# Antibody Fv design against a Mytilus galloprovincialis Apple domain-containing protein

Target sequence: MKLFRGKMLDESRIMNFKMPTLYQCATLCLSIQPCMSINFHRGQNMCVINDKADHGQLTTDSSGDYIERKDMPKDLNNGDCETDTCNEKEICIDNDDDTHSCIASEY

Starting Fv, heavy and light variable domains: VH: QVQLVESGGGVVQPGRSLRLSCAASGFTFSSYYMHWVRQAPGKGLEWVALIRRSGTDKYYSDSVKGRFTISRDNSKNTLYLQLKSLRPDDTAVYYCVGITWTPSFELVEHWGQGTLVTVSS VL: DIQMTQSPSSLSASIGDRVTITCRASRHIFNQLNWYQHKPGRAPKLLIYEASNLQAGVPSRFSGSGSGTDFTFTISSLQPEDFATYYCQQGNGRSYAFGGGTKVDIK

Backbone model:
Amino acid sequence: MKLFRGKMLDESRIMNFKMPTLYQCATLCLSIQPCMSINFHRGQNMCVINDKADHGQLTTDSSGDYIERKDMPKDLNNGDCETDTCNEKEICIDNDDDTHSCIASEY
Amino acid sequence: QVQLVESGGGVVQPGRSLRLSCAASGFTFSSYYMHWVRQAPGKGLEWVALIRRSGTDKYYSDSVKGRFTISRDNSKNTLYLQLKSLRPDDTAVYYCVGITWTPSFELVEHWGQGTLVTVSS
Amino acid sequence: DIQMTQSPSSLSASIGDRVTITCRASRHIFNQLNWYQHKPGRAPKLLIYEASNLQAGVPSRFSGSGSGTDFTFTISSLQPEDFATYYCQQGNGRSYAFGGGTKVDIK
Repeated sequence: MKLFRGKMLDESRIMNFKMPTLYQCATLCLSIQPCMSINFHRGQNMCVINDKADHGQLTTDSSGDYIERKDMPKDLNNGDCETDTCNEKEICIDNDDDTHSCIASEY
Repeated sequence: QVQLVESGGGVVQPGRSLRLSCAASGFTFSSYYMHWVRQAPGKGLEWVALIRRSGTDKYYSDSVKGRFTISRDNSKNTLYLQLKSLRPDDTAVYYCVGITWTPSFELVEHWGQGTLVTVSS
Repeated sequence: DIQMTQSPSSLSASIGDRVTITCRASRHIFNQLNWYQHKPGRAPKLLIYEASNLQAGVPSRFSGSGSGTDFTFTISSLQPEDFATYYCQQGNGRSYAFGGGTKVDIK
């Protein structure tokens, strides 16, 4: 996983979500078709979904982490999610309390 | 005092063009995504177009794609909308809208008071 | 473009009534839905952003809930200044859409 600590990609934001971990933010990105990268803001538990990826245009954000979709962990299936936990048109996301959430795979 | 002031509205015939402007003051214009939103008489609100901070990324509703062009000049704190090939159903009050998020991810939004465009023969 | 189906198109209510307005998206939009109040002769006013976050300065009698495709807006106790038209609005940094609006009239 190629992580750019203390960095963010500006001007590409399409969505924001509160969540406790970078891994959950990456898992959500993989379920959102236009997501190409994320900014995760550790101090605020904020997942920012970007529709572009450009690690050559990052700006400084001391509490931020930046990762591109292509560099996200391939085995984000852990915890309560299994192959049939959600419907075929839904993506399963593990919560940090050992529960799961099902969200639609199309945006 | 935050202000967005639209101008350039008027009465035009179908097929003609207009250029709307929106002058911004009292906030950092270049930090905002900018939108045009319109409301036809007796109808609801309709989103028209969006331009991101730098002016390179532009998005349009299906009803105006190919006819309208959004642009901005951050050095002049001004948003523009070029309306071409106007139709009677483009008749509306056009609002300038600015949107940004604070560092704590609270949404900040400013609206102008609108400018009327009337397309009639 | 996403279609937003808002209901009812109008309602009549008395001061003190609980008012509920619903909005349905034609596809999953996560939490990316806002609620606006619009009074004649004034610019629309944002009340709620990202489904449930109350905008600063907006009274706590206004609330929103929902995610995915089905969203609800509630005024817990209608006040004289709340007679207006209300709109839901989907937006994700690339594409936006308004519902058809709900006119709230005095009974």

The target was an Apple domain-containing protein from the mussel Mytilus galloprovincialis, possibly just one domain of it. Residues are numbered sequentially along each chain, not by an antibody scheme. All structures and changes in binding described here were predicted, and none was measured.

The heavy chain faced the target's charged D10–R13 loop, D51 and K52, and a patch around H41, Q44, M46 and V48. The light chain covered a largely nonpolar surface including target I14, M15, F17 and I32, and reached the C-terminal strand, I103–Y107. Each step was compared with the reference, the best design up to then, which was initially the starting Fv.

Step 1. Heavy R52G with heavy S104W scored far below the reference. In CDR-H2, heavy R52 had formed a salt bridge with target D51, despite lying near the like-charged K52; glycine only grazed target E11. Heavy Y33 also lost its hydrogen bond to the target R13 backbone. In CDR-H3, tryptophan brushed target Q44 much as serine had, so the added bulk offered no visible compensation.

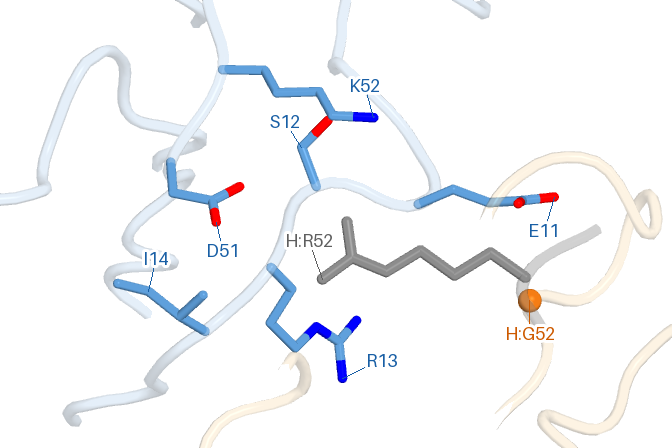
Heavy R52G near target E11, D51 and K52, with the old side chain gray, the new one orange and target residues blue. These views use one predicted model apiece and draw its polar contacts as dashes; the text counts only contacts that most of the models share.

Step 2. Heavy R52Y and heavy S104Y were predicted to destabilize the complex severely. Heavy Y52 just reached target I14 and D51, without the charge to pair with the aspartate. Heavy Y104 made no lasting contact, and the heavy P103 backbone lost its hydrogen bond to target Q44. Restoring bulk at heavy 52 was apparently not enough, though the aromatic at heavy 104 may also have hurt.

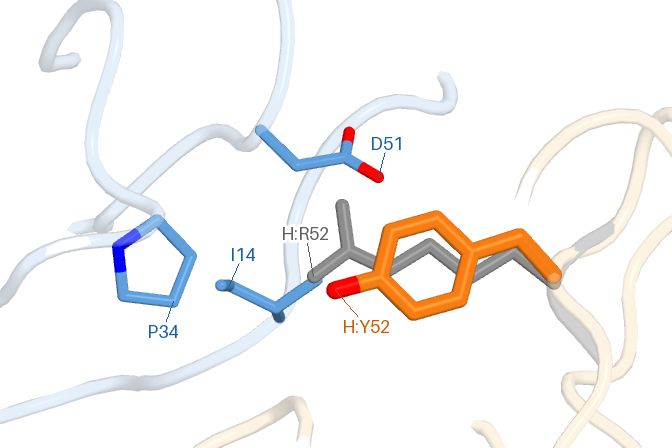
Heavy R52Y near target I14, P34 and D51, with the old binder laid onto the new pose.

Step 3. Pairing light Q32W with light R94M gave a design that scored below the reference. In CDR-L1, tryptophan kept glutamine's contact with target M15 and added F17. In CDR-L3, methionine lay against target I14 and P34, but arginine's salt bridge to D51 was gone. The extra nonpolar contact seemed a poor exchange for that charge pair.

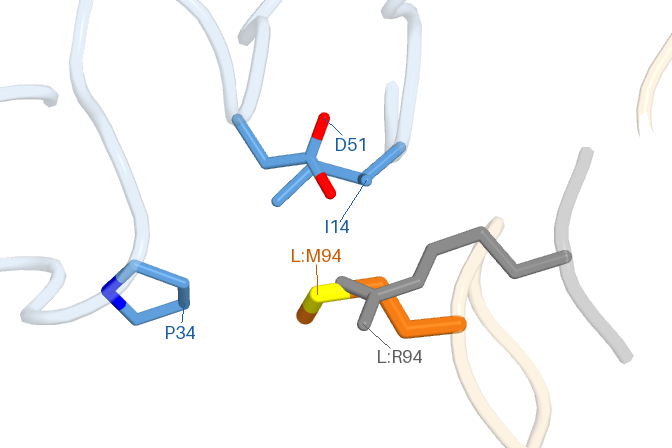
Light R94M beside target I14, P34 and D51.

Step 4. Heavy P103N with light F30M left the predicted stability about unchanged. The hydrogen bond from heavy 103 to target Q44 used the backbone and survived. Methionine at light 30 kept target M15, F17 and I32, gave up L28, I103 and Y107, and reached I91. A flexible hydrophobic side chain appeared adequate on this patch.

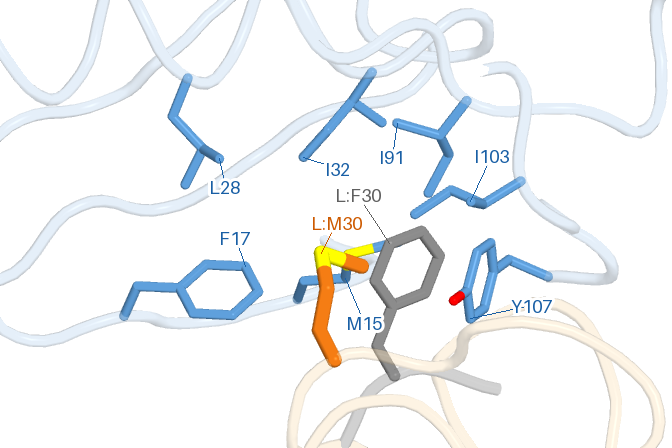
Light F30M among target M15, F17, L28, I32, I91, I103 and Y107.

Step 5. Light R27F and light N31L scored level with the reference. Phenylalanine settled against target A104, where arginine had made no consistent contact, while leucine lost asparagine's contact with target F17. Light H28 also gained target I103, and light F30 gained I93. These peripheral gains and losses may have cancelled, or simply mattered little.

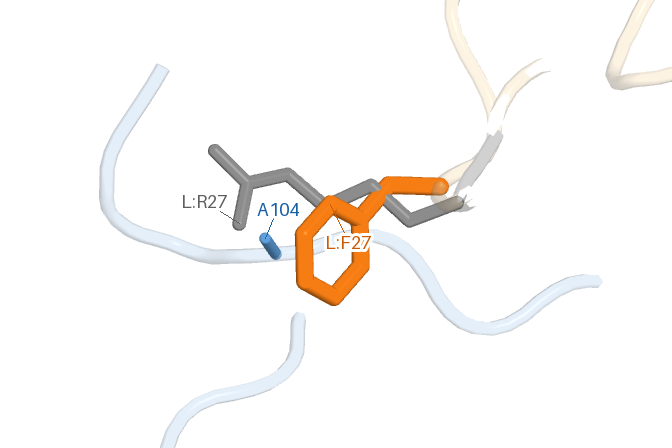
Light R27F near target A104, with the old binder laid onto the new pose.

Step 6. With heavy R52H and light H28V, the complex was predicted to be destabilized. Histidine, shorter than arginine and mostly neutral, skimmed target E11 and made no salt bridge to D51. Valine dropped the light 28 contact with target A104, although light N92 picked up M15. The missing bridge was a likely cause, shared with steps 1 and 2.

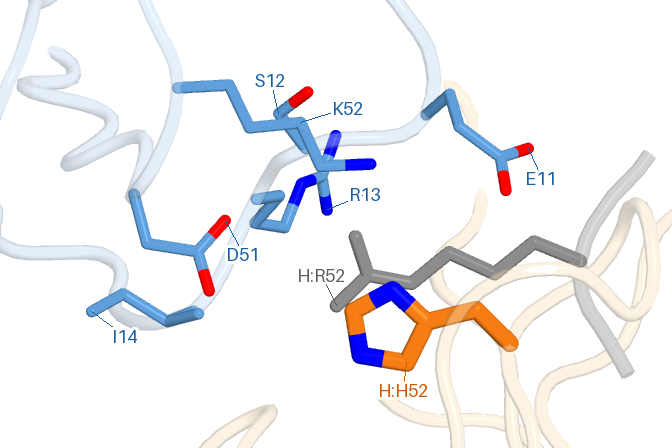
Heavy R52H near target E11, D51 and K52.

Step 7. Heavy W101L plus light R27V made no clear difference to the score. Leucine rested against target R13 as tryptophan had, suggesting that this CDR-H3 contact did not need a large ring. Neither arginine nor valine at light 27 held on to the target.

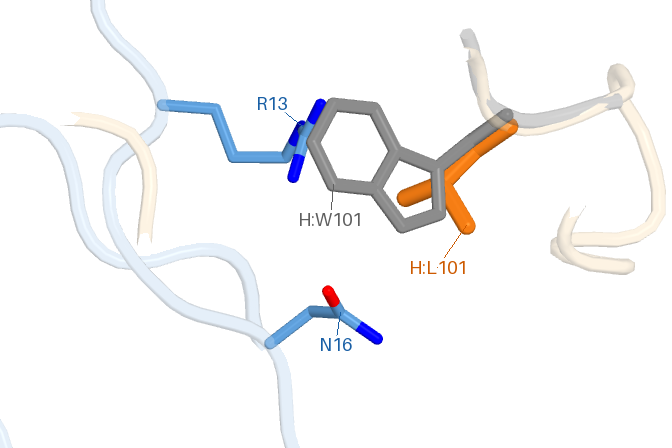
Heavy W101L beside target R13 and N16.

Step 8. Heavy S104N and light Q32M together scored below the reference. Asparagine remained at the fringe of target Q44, and methionine met target M15 just as glutamine had. The contacts did not explain the drop.

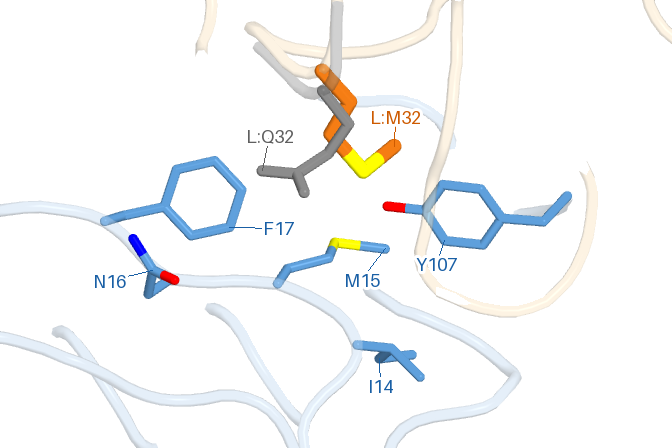
Light Q32M near target I14, M15, N16, F17 and Y107.

Step 9. Light I29M with light R94G was predicted to destabilize the complex. Glycine removed both the packing against target I14 and the salt bridge to D51, and methionine lost isoleucine's faint contact with target Y107. As in step 3, losing the arginine was a plausible cause.

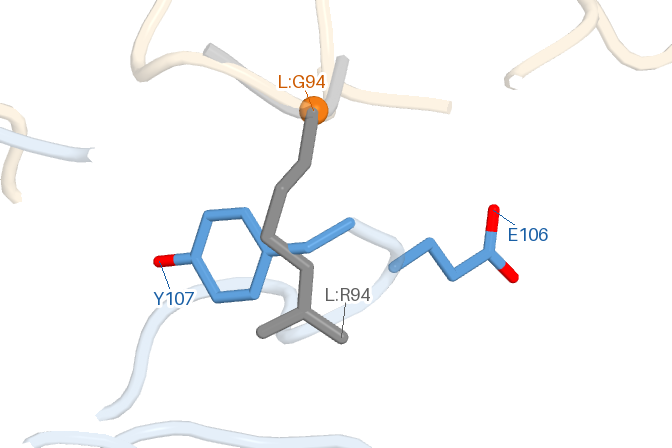
Light R94G with target E106 and Y107, the old binder laid onto the new pose.

Step 10. The combination of heavy F105P and light R94G fell below the reference. Heavy F105 had nestled among target R13, N16, H41, Q44, M46 and V48; proline kept only M46. The heavy P103 hydrogen bond to target Q44 disappeared, as did the light 94 contacts with I14 and D51. Since light R94G had also featured in step 9's decline, the cost of losing the phenylalanine could not be separated out.

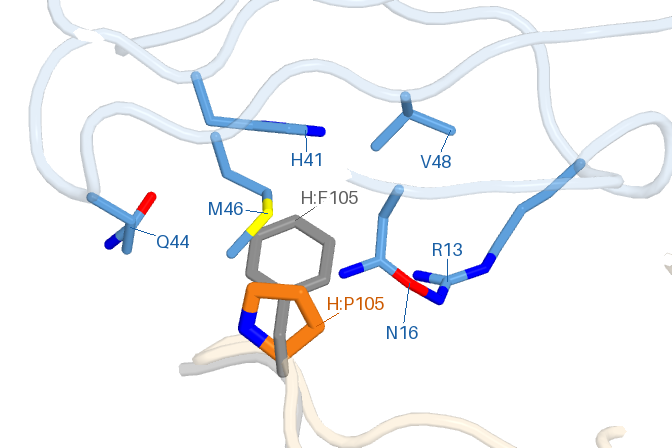
Heavy F105P among target R13, N16, H41, Q44, M46 and V48.

Step 11. For heavy Y59K with heavy S104I, the prediction was a less stable complex. Lysine formed no bridge to target D51, which tyrosine had lightly touched, and isoleucine stayed marginal to target Q44. The score fell even though light R27 gained a salt bridge to target E106 and light H28 reached I103. Contacts gave no clear reason, but a larger residue at heavy 104 may have disturbed the loop.

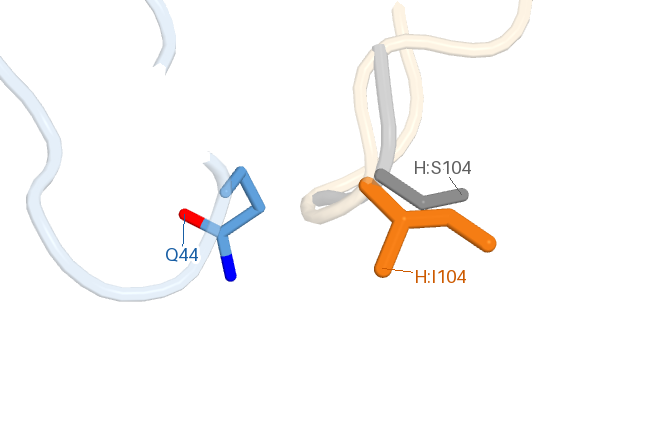
Heavy S104I beside target Q44.

Step 12. Light G91S and light G93D, both in CDR-L3, scored below the reference. Serine edged up to target I14, and aspartate pressed against it where glycine had only grazed R13 and I14. Heavy Y33 lost its hydrogen bond to the target R13 backbone. A carboxylate against a nonpolar side chain may have been costly, as may the loss of glycine's backbone freedom.

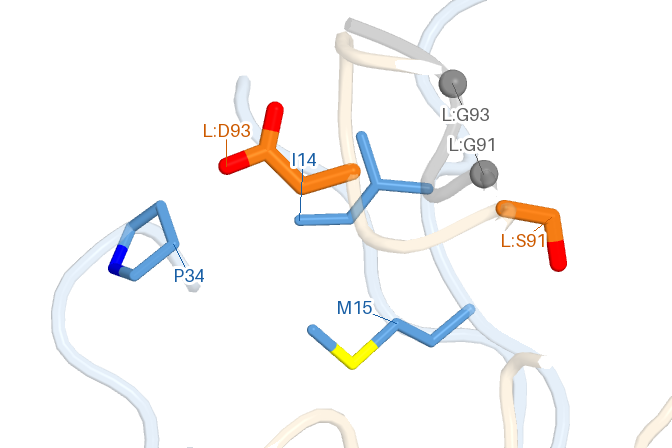
Light G93D and light G91S near target I14, M15 and P34, with the old binder laid onto the new pose.

Step 13. Heavy R53K with light F30V scored about the same as the reference. Lysine preserved the salt bridge to target D10. Valine kept only target F17 from phenylalanine's broad footprint, and light N31 lost its own contact with F17. Together with step 4, this suggested that light F30 contributed less than its contacts implied.

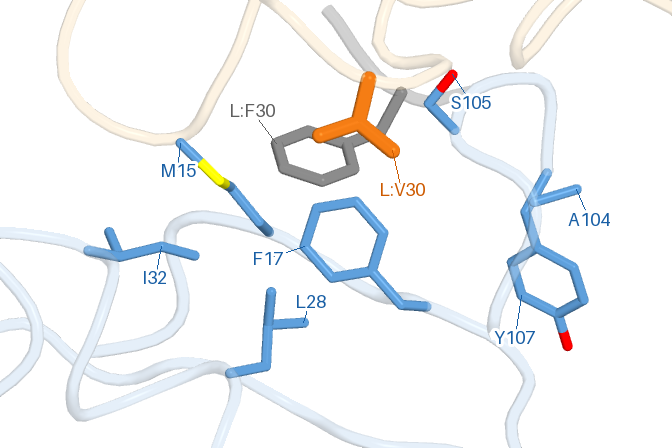
Light F30V near target M15, F17, L28, I32 and Y107.

Step 14. Heavy Y59Q and light Q32N were predicted to destabilize the complex. Heavy 59 lost its slight contact with target D51, and light 32 traded packing on target M15 for a hydrogen bond to Y107. Light I2 and R27 gained contacts along target A104–E106, while heavy Y33 lost its bond to the R13 backbone. Both substituted positions had figured in earlier declines, so either could have been responsible.

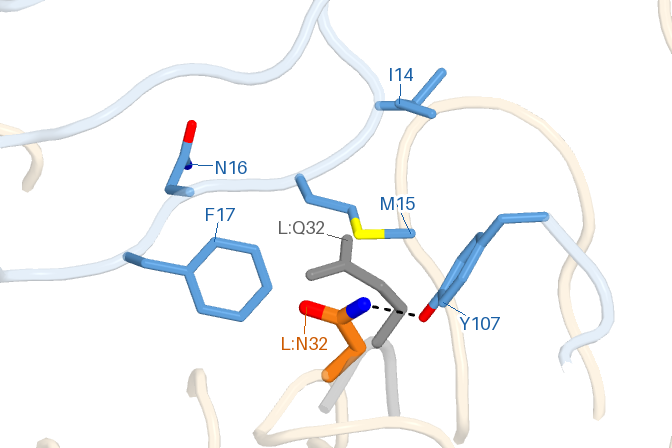
Light Q32N near target M15, N16, F17 and Y107.

Step 15. Heavy W101Y with light G93A neither raised nor lowered the score appreciably. Tyrosine kept the packing on target R13, and alanine, like glycine, only brushed R13 and I14. Light H28 gained target I103, and light R94 gained Y107. The heavy Y33 hydrogen bond was lost here too, so its loss did not always mean a decline.

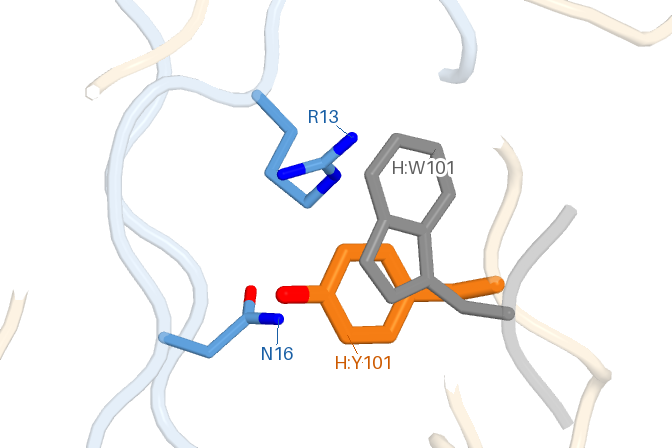
Heavy W101Y beside target R13 and N16.

Step 16. Heavy I99E with heavy W101Y was predicted to stabilize the complex, and both were carried into a new reference. Isoleucine had made no lasting target contact, whereas glutamate formed a salt bridge with target R13, now flanked by heavy Y101 and Y33. Light I2 and R27 reached target E106 and A104 respectively, while the heavy P103 hydrogen bond was lost. Given step 15, the new charge pair was the likelier source of the gain, though heavy I99E was never tested alone.

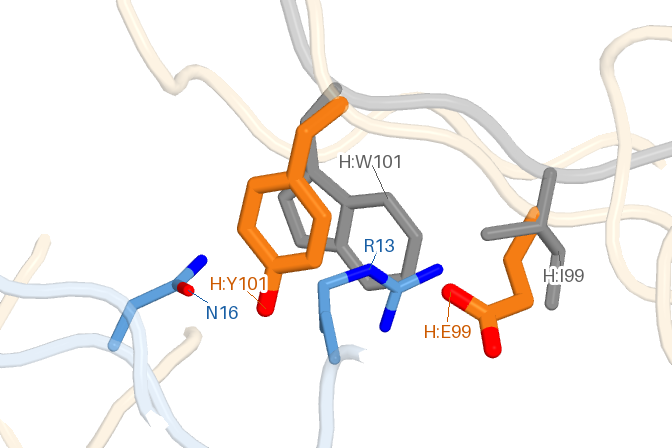
Heavy W101Y and heavy I99E near target R13 and N16.

Step 17. Heavy R53W and light Y96S scored above that reference, and both were kept. Tryptophan gave up the salt bridge to target D10 but lay across D10 and E11, with a backbone hydrogen bond to E11. Light 96 had no steady target contact before or after, yet nearby light G93 gained a backbone-to-backbone hydrogen bond with target I14. The gain could have come from the ring's packing, from a resettled CDR-L3, or from both.

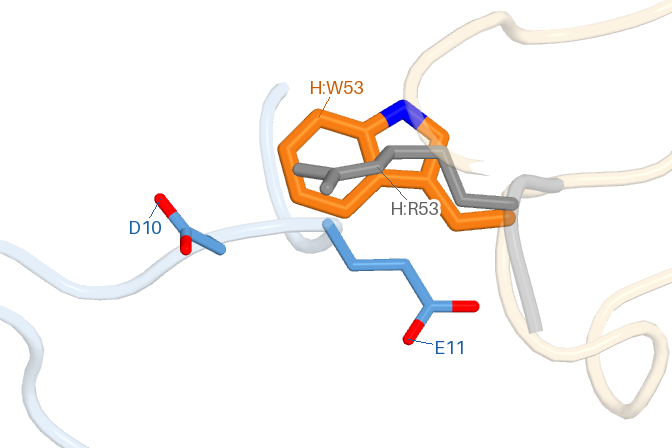
Heavy R53W beside target D10 and E11.

Step 18. Heavy T56R with light Q55A scored on a par with the reference and was not kept. Arginine formed a salt bridge with target E11, where threonine had only skirted E11 and K52. Light 55, in CDR-L2, stayed clear of the target. Nearness to the positive target K52 may have offset the new bridge.

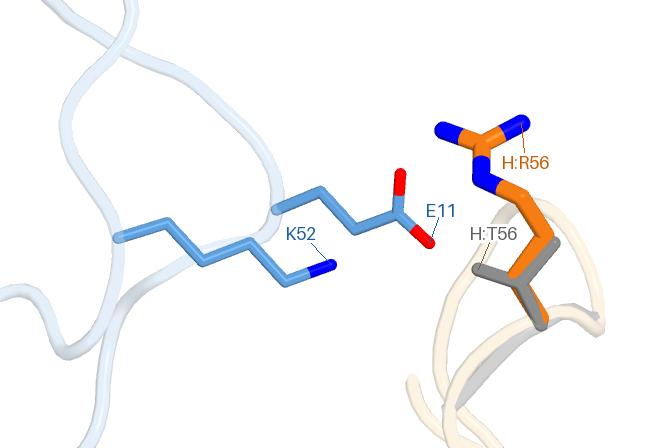
Heavy T56R near target E11 and K52.

The best design came from step 17. It carried heavy R53W, heavy I99E, heavy W101Y and light Y96S, and scored above the start with a confidently predicted interface.

Final Fv: VH: QVQLVESGGGVVQPGRSLRLSCAASGFTFSSYYMHWVRQAPGKGLEWVALIRWSGTDKYYSDSVKGRFTISRDNSKNTLYLQLKSLRPDDTAVYYCVGETYTPSFELVEHWGQGTLVTVSS VL: DIQMTQSPSSLSASIGDRVTITCRASRHIFNQLNWYQHKPGRAPKLLIYEASNLQAGVPSRFSGSGSGTDFTFTISSLQPEDFATYYCQQGNGRSSAFGGGTKVDIK

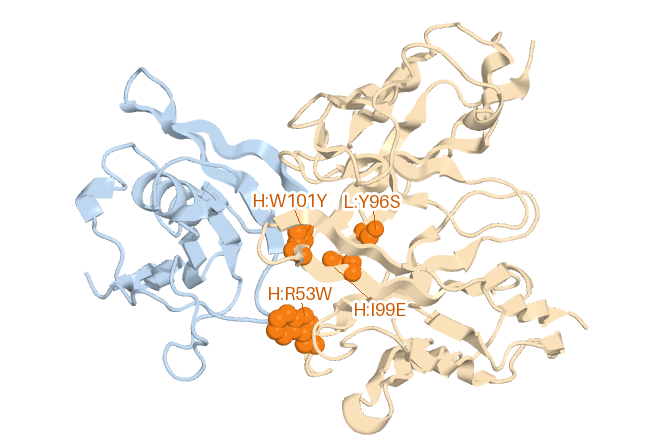
The final complex, with the target pale blue, the binder pale orange and the side chains that differ from the start as orange spheres.

The predictions favored charge pairing at target D51 and R13. D51 was held by arginines at heavy 52 and light 94, and every design that replaced either scored lower. R13 was best served by glutamate at heavy 99, with tyrosines at heavy 33 and 101 alongside. The best design also covered target D10 and E11 with tryptophan at heavy 53, had a small serine at light 96, and kept phenylalanine at heavy 105 against target H41, Q44, M46 and V48.

The nonpolar surface around target M15 and F17 appeared more forgiving, accepting phenylalanine, methionine or valine at light 30. Extra contacts with the C-terminal strand did not reliably help. Besides keeping both arginines, the predictions argued against enlarging heavy S104, replacing heavy Y59 or light Q32, and putting aspartate at light 93 beside target I14. These cautions remained tentative, because each substitution was tested alongside another.